# Minibinder variants against LuxU

The target was the phosphorelay protein LuxU from Vibrio.

Target sequence: MIKYRIDEALFQKSTGAEFTSNKGIHFRRLAVSGLKALHADVIEQSYSNKTLAHRLKGIVSACGLNDVASVCQKLELYDGVLNEKRTRKIISDMALNSICSLSI

Starting binder sequence: LNFAEKLLKLLNVADKQIRAATKDFDALDAKNPDDPEVISAFKKRLAKIIDKFDAKAEIAQKEEQ

Here is the predicted structure of the unmutated complex.
């Protein structure tokens, strides 16, 4: 798994806490918990790719994972046009790497 | 480049190409509404764009593993 670059200034703006502070670590643990739940839903195919991309975007946008959020925005936009299996795999891989990037 | 950066670049290329294809289609359709050849050419152009993205995204995902 690969760690993504975190926009720490955006993280602080979004959460009110520095990335490495105790409060920042608390928000990262909450985000990781949400990403783990999201990843389980991706594997179980419980939701549409549009919904999963939207949820992933919401979590990672708050955490300064800007490139992941931007990818998710386009996956949402082109839902029904892009290959469904490919899109699910992309969401799955990005969720796992986002977990890695935020984990303490 | 990390996986997300690679995918964003690929998606931005596909997005630009889809927008260009849609603009060209809209102009032709306005002149010749519901022309089967215009519609067929548009569908073929979109399919090529999506196939290129899919192939490149697969390579990027294999490199991630």
């Amino acid at each position: 798994m690969i760690k993504y670059r975190i926009d720490e200034a955006l993280f602080q703006k979004s959460t009110g806490a520095e990335f490495t502070s105790n409060k920042g670590i608390h928000f990262r643990r909450l985000a990781v918990s949400g990403l783990k739940a999201l990843h389980a839903d991706v594997i179980e195919q419980s939701y549409s790719n549009k919904t999963l991309a939207h949820r992933l975007k919401g979590i990672v946008s708050a955490c300064g994972l800007n490139d992941v959020a931007s990818v998710c925005q386009k996956l949402e936009l082109y839902d029904g046009v892009l290959n469904e299996k490919r899109t699910r795999k992309i969401i799955s891989d990005m969720a796992l790497n986002s977990i890695c990037s935020l984990s303490i | 480049l990390n996986f997300a950066e690679k995918l964003l670049k690929l998606l931005n290329v596909a997005d630009k190409q889809i927008r260009a294809a849609t603009k060209d289609f809209d102009a032709l359709d306005a002149k010749n509404p519901d022309d089967p050849e215009v519609i067929s050419a548009f569908k073929k152009r979109l399919a090529k764009i999506i196939d290129k993205f899919d192939a490149k995204a697969e390579i990027a995902q294999k490199e991630e593993q």

All structures and binding effects described here were predicted by computation, and none was measured.

## 1. Glutamine 61 to asparagine

Swapping glutamine 61 to asparagine in the binder's second helix ranked lower than the starting design. Gln61 had hydrogen-bonded to target Arg86 and Asp93 and rested against Lys89. The shorter amide may have lacked the necessary reach, but its placement was too uncertain to tell. The starting design remained the template, the best design so far.

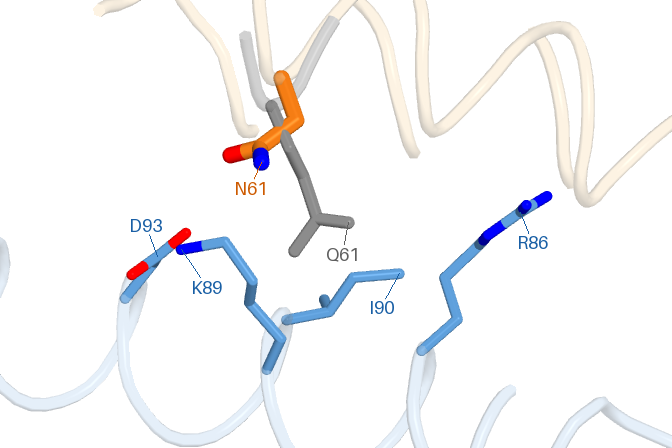
Glutamine 61 (old side chain, gray) to asparagine (new, orange), with target Arg86, Lys89, Ile90 and Asp93 in blue. The close-ups each come from a single predicted structure, whose polar contacts are dashed; the text goes by what most predictions agree on, which may be fewer bonds.

## 2. Leucine 7 to methionine

Changing leucine 7 to methionine in the first helix gave a variant that ranked far higher and became the template. Both side chains lay against target Val71 and Ile90. Elsewhere, binder Phe3 gained contact with target Ile90, while binder Gln61 lost its hydrogen bond to target Asp93. Flexible methionine may have let the helix settle onto this hydrophobic patch better than leucine did.

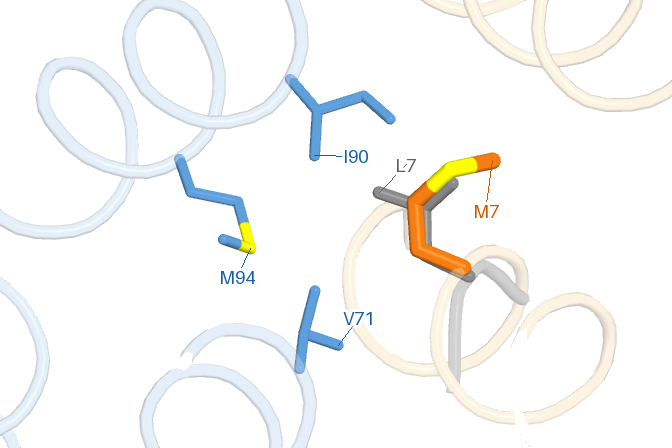
Leucine 7 to methionine, with target Val71, Ile90 and Met94.

## 3. Asparagine 2 to tyrosine

The swap of asparagine 2 to tyrosine, in the binder's N-terminal loop, ranked far worse and was dropped. Asn2 had leaned on target Tyr4. The new ring could not be positioned reliably, so no specific contact accounted for the decline.

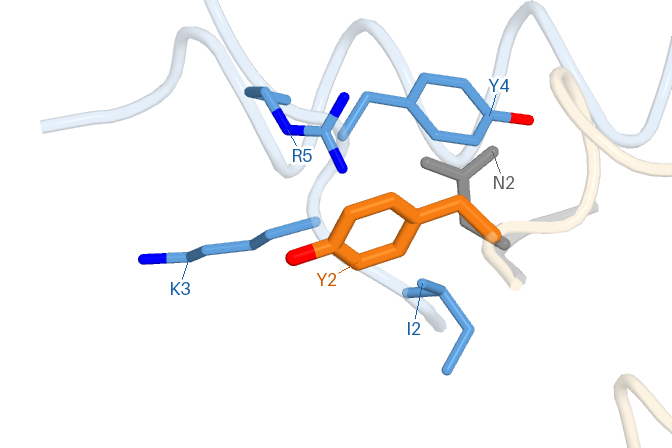
Asparagine 2 to tyrosine, near target Ile2, Lys3, Tyr4 and Arg5.

## 4. Glutamate 64 to arginine

At the end of the second helix, glutamate 64 to arginine underperformed the template in silico and was not kept. In the template, Glu64 hydrogen-bonded to target Asn97, whereas Arg64 only grazed target Ile2. Binder Gln61 regained its hydrogen bond to target Asp93, but that apparently did not make up for losing the bond to Asn97.

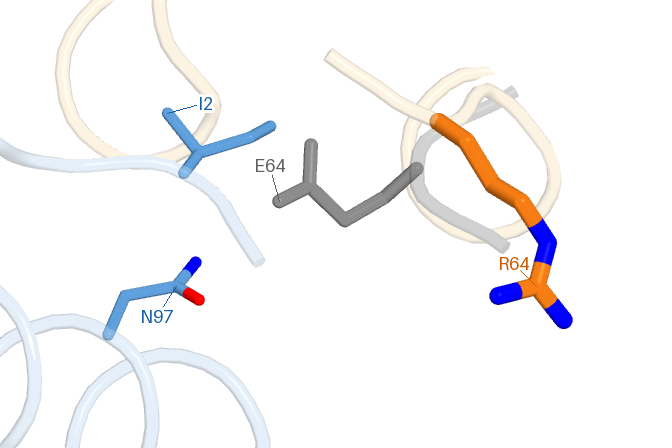
Glutamate 64 to arginine, with target Ile2 and Asn97.

## 5. Leucine 46 to methionine

Leucine 46 to methionine, in the second helix, ranked better and was carried forward. Leu46 had made no consistent contact with the target, and Met46 just reached target Val81. The longer side chain may have extended the hydrophobic edge of the interface, although so faint a contact offered only a partial explanation.

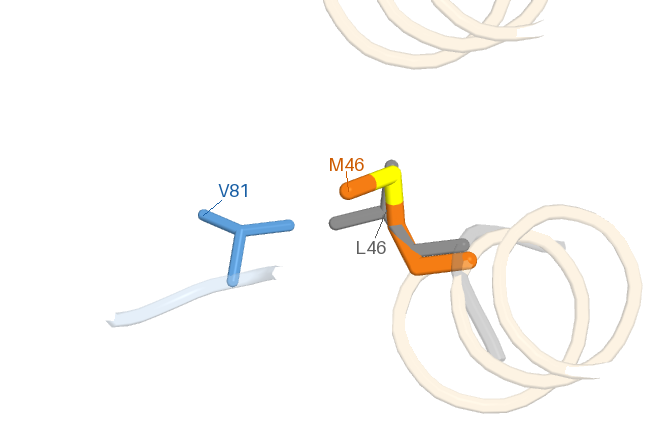
Leucine 46 to methionine, beside target Val81.

## 6. Isoleucine 50 to valine

One turn along the same helix, isoleucine 50 to valine ranked higher and joined the template. Both residues sat against target Val81. Valine kept the branched, nonpolar character with one carbon fewer, which may have fitted more comfortably, but the unchanged contact did not reveal why it helped.

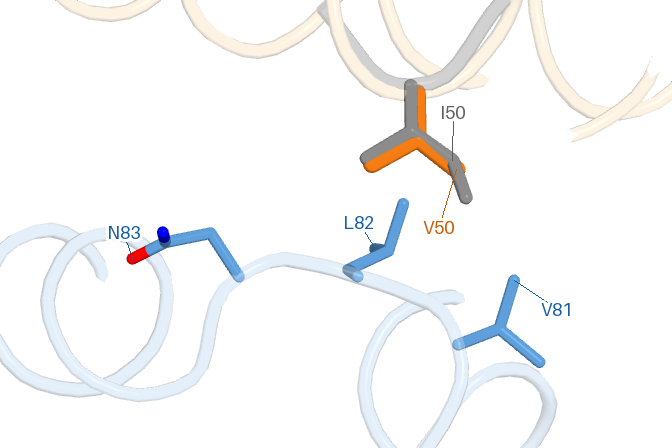
Isoleucine 50 to valine, with target Val81, Leu82 and Asn83.

## 7. Glutamate 64 to asparagine

Swapping glutamate 64 to asparagine left the ranking about level, and the template kept Glu64. Asparagine preserved the hydrogen bond from the end of the second helix to target Asn97. Taken with the arginine variant, this suggested that the bond mattered more than a negative charge.

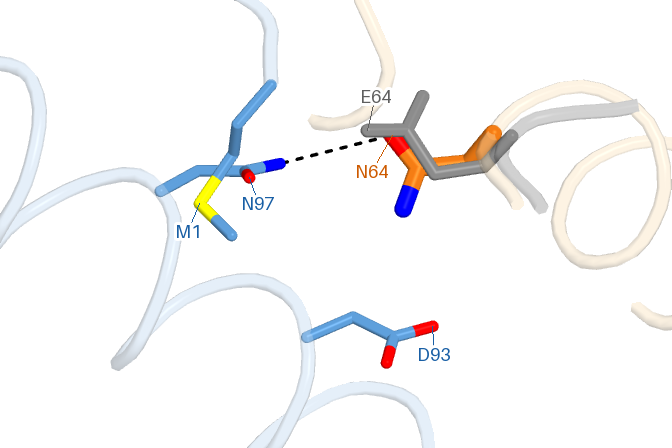
Glutamate 64 to asparagine, with target Met1, Asp93 and Asn97.

## 8. Asparagine 2 to threonine and methionine 7 to isoleucine

Together, asparagine 2 to threonine in the N-terminal loop and methionine 7 to isoleucine in the first helix outperformed the template in silico. Both swaps were carried forward. Thr2 lay against target Tyr4 as asparagine had, and Ile7 took over methionine's contacts with target Val71 and Ile90. The loop residue stayed small and polar, and the helix residue stayed hydrophobic. The contacts did not explain the gain, and neither swap could be credited alone.

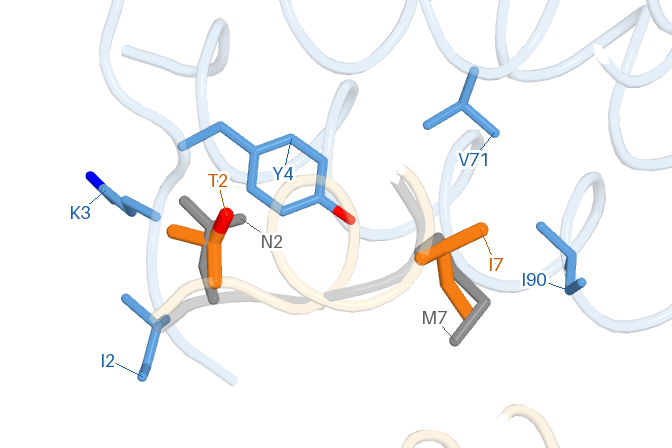
Asparagine 2 to threonine and methionine 7 to isoleucine, with target Ile2, Lys3, Tyr4, Val71 and Ile90.

## 9. Threonine 2 to methionine

The variant changing threonine 2 to methionine was expected to be a weaker binder, so Thr2 stayed. Met2 kept the contact with target Tyr4 and also reached target Ile2. The added nonpolar contact brought no net benefit, perhaps because this loop position was better suited to a small polar side chain.

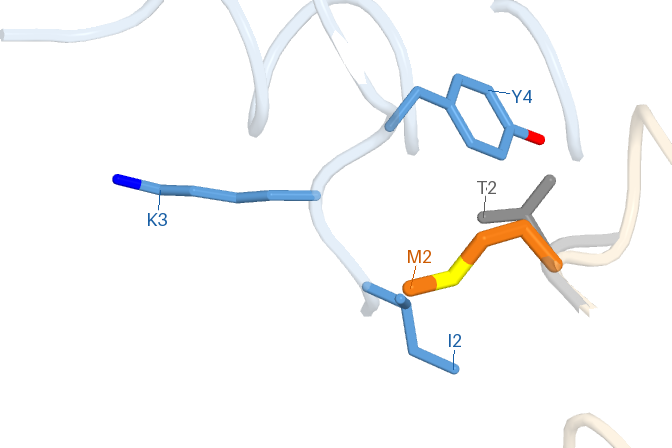
Threonine 2 to methionine, near target Ile2, Lys3 and Tyr4.

## 10. Leucine 8 to phenylalanine

In the first helix, leucine 8 to phenylalanine ranked far lower and was discarded. Leu8 had fitted against target Ser70 and Val71, and the ring kept those contacts while extending to Lys74. That target lysine also met binder Leu11 and Asp15, so the rigid ring may have crowded an already occupied stretch of the target helix.

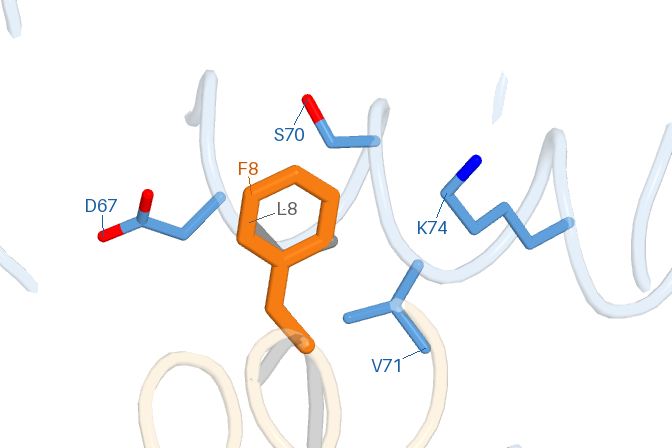
Leucine 8 to phenylalanine, with target Asp67, Ser70, Val71 and Lys74.

## 11. Alanine 4 to leucine and glutamate 58 to glutamine

Combining alanine 4 to leucine in the first helix with glutamate 58 to glutamine in the second ranked far worse, and neither swap was kept. Ala4 had nestled among target Tyr4, Asp67 and Val68, and leucine additionally reached Val71 and Met94. Nearby, binder Thr2 came away from target Tyr4, and binder Phe3 from target Ile90 and Asp93.

Gln58 still touched target Arg86 but could not form the salt bridge, while binder Asp54 gained contact with target Asn83. The larger residue at position 4 may have pried its neighbours off the target, although this variant did not separate the two swaps.

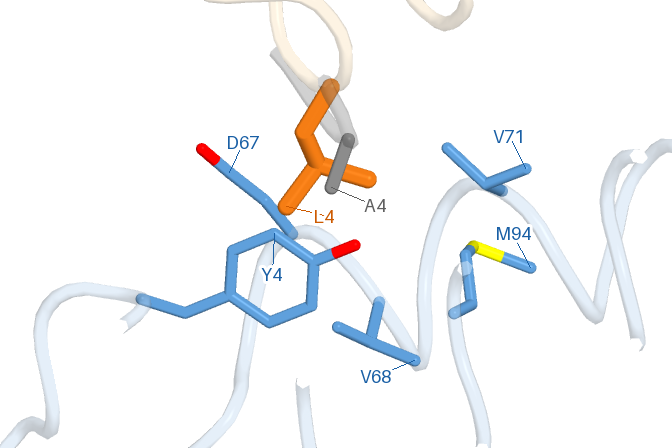
Alanine 4 to leucine, with target Tyr4, Asp67, Val68, Val71 and Met94.

## 12. Threonine 2 to valine

Threonine 2 to valine underperformed in silico by a wide margin, leaving the template unchanged. Val2 touched target Ile2 as well as Tyr4, and binder Leu8 picked up target Lys74. Valine is close to threonine in shape but has a methyl in place of the hydroxyl. The result therefore pointed to polarity as important in this loop, consistent with the lower rankings of tyrosine and methionine.

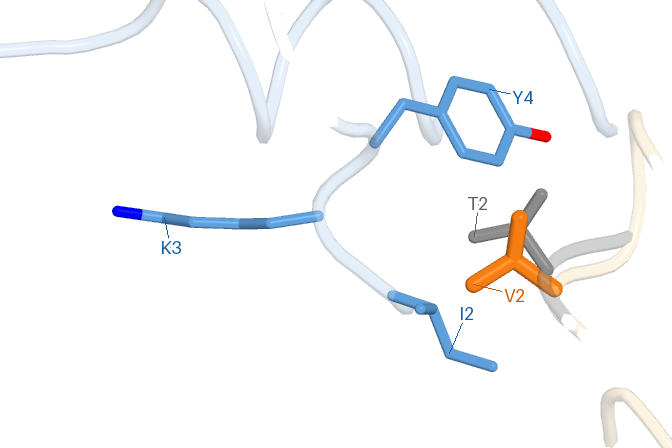
Threonine 2 to valine, near target Ile2, Lys3 and Tyr4.

## 13. Phenylalanine 53 to leucine and glutamine 65 to tyrosine

A much weaker binder was predicted when phenylalanine 53 to leucine, in the second helix, was paired with glutamine 65 to tyrosine at the C-terminus. Both swaps were dropped. Phe53 had spanned target Leu82 and Ile90, whereas Leu53 only brushed Leu82. Gln65 had no lasting target contact, and Tyr65 made only a glancing one with target Asp93. Loss of the ring's hydrophobic packing was a plausible cause, but the terminal swap could also have contributed. Binder Asp54 again gained contact with target Asn83.

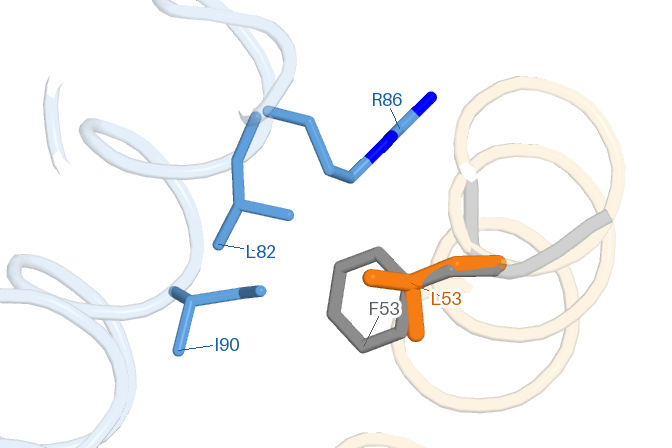
Phenylalanine 53 to leucine, with target Leu82, Arg86 and Ile90.

## 14. Isoleucine 18 to tryptophan

Further along the first helix, isoleucine 18 to tryptophan ranked far below the template and was set aside. Ile18 had rested on target Tyr78, and tryptophan spread onto Val81 and Leu82 as well. Binder Leu8 gained target Lys74, but binder Asp15 lost its salt bridge to that lysine, and binder Leu11 lost target Leu75. Accommodating the bulky indole may have shifted the helix away from more useful interactions.

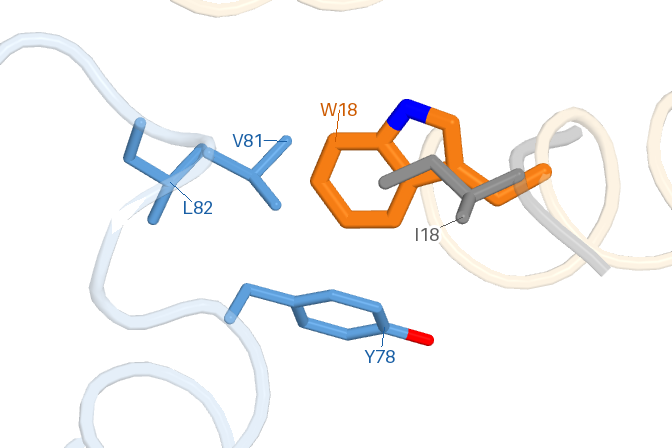
Isoleucine 18 to tryptophan, with target Tyr78, Val81 and Leu82.

## 15. Glutamate 58 to lysine

The charge reversal of glutamate 58 to lysine, in the second helix, ranked about the same, so Glu58 was retained. Lys58 still lay along target Arg86, but the salt bridge gave way to neighbouring positive charges. That bridge seemed to contribute little, possibly because binder Asp54 also paired with the arginine. Asp54 also gained contact with target Asn83. This made Leu4 the likelier cause of the decline in variant 11, without proving it.

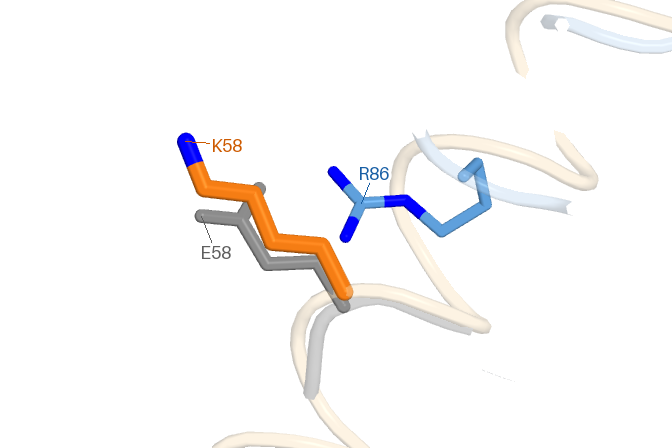
Glutamate 58 to lysine, beside target Arg86.

## 16. Phenylalanine 3 to isoleucine

At the start of the first helix, phenylalanine 3 to isoleucine ranked far worse and was not adopted. Phe3 had covered target Ile90, Asp93 and Met94, while Ile3 touched target Tyr4 instead. The shorter, branched side chain apparently could not replace the broad face of the ring against that target helix.

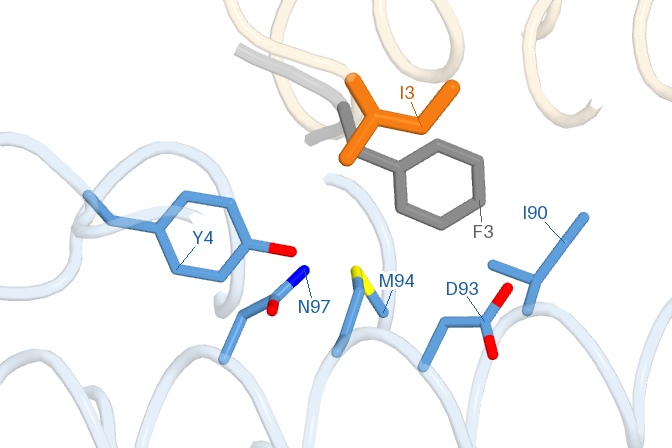
Phenylalanine 3 to isoleucine, with target Tyr4, Ile90, Asp93, Met94 and Asn97.

## The final design and what the predictions favored

Variant 8 was the best overall and ranked far higher than the starting design. It differed from the start by asparagine 2 to threonine, leucine 7 to isoleucine (by way of methionine), leucine 46 to methionine and isoleucine 50 to valine. Its interface was predicted with confidence.

Final binder sequence: LTFAEKILKLLNVADKQIRAATKDFDALDAKNPDDPEVISAFKKRMAKIVDKFDAKAEIAQKEEQ

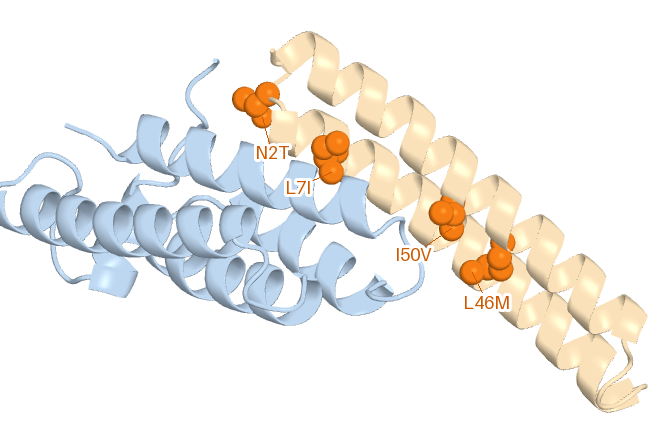
The final complex, with the target pale blue, the binder pale orange and the side chains that differ from the start as orange spheres.

On the binder's first helix, the predictions favored a closely fitted hydrophobic face: aromatic Phe3 against target Ile90 and Met94, and methionine or isoleucine at position 7 against target Val71 and Ile90, with isoleucine tested only alongside Thr2. They preferred aliphatic residues at 8 and 18, probably a small one at 4, and a small polar one at loop position 2. Binder Leu11 and Asp15, never varied, engaged the target from Lys74 to Tyr78.

On the second helix, they favored Met46 and Val50 near target Val81, and probably an aromatic ring at 53 across target Leu82 and Ile90. The preferred polar residues were Gln61 toward target Arg86 and a hydrogen-bond partner for target Asn97 at 64. Binder Asp54, also never varied, formed a salt bridge with target Arg86, while position 58 tolerated either charge.

The predictions disfavored large rings at binder positions 8 and 18, hydrophobic or aromatic residues at 2, loss of the ring at 3, a shorter amide at 61 and arginine at 64. Several swaps that touched more of LuxU ranked lower, so added contact alone was a poor guide.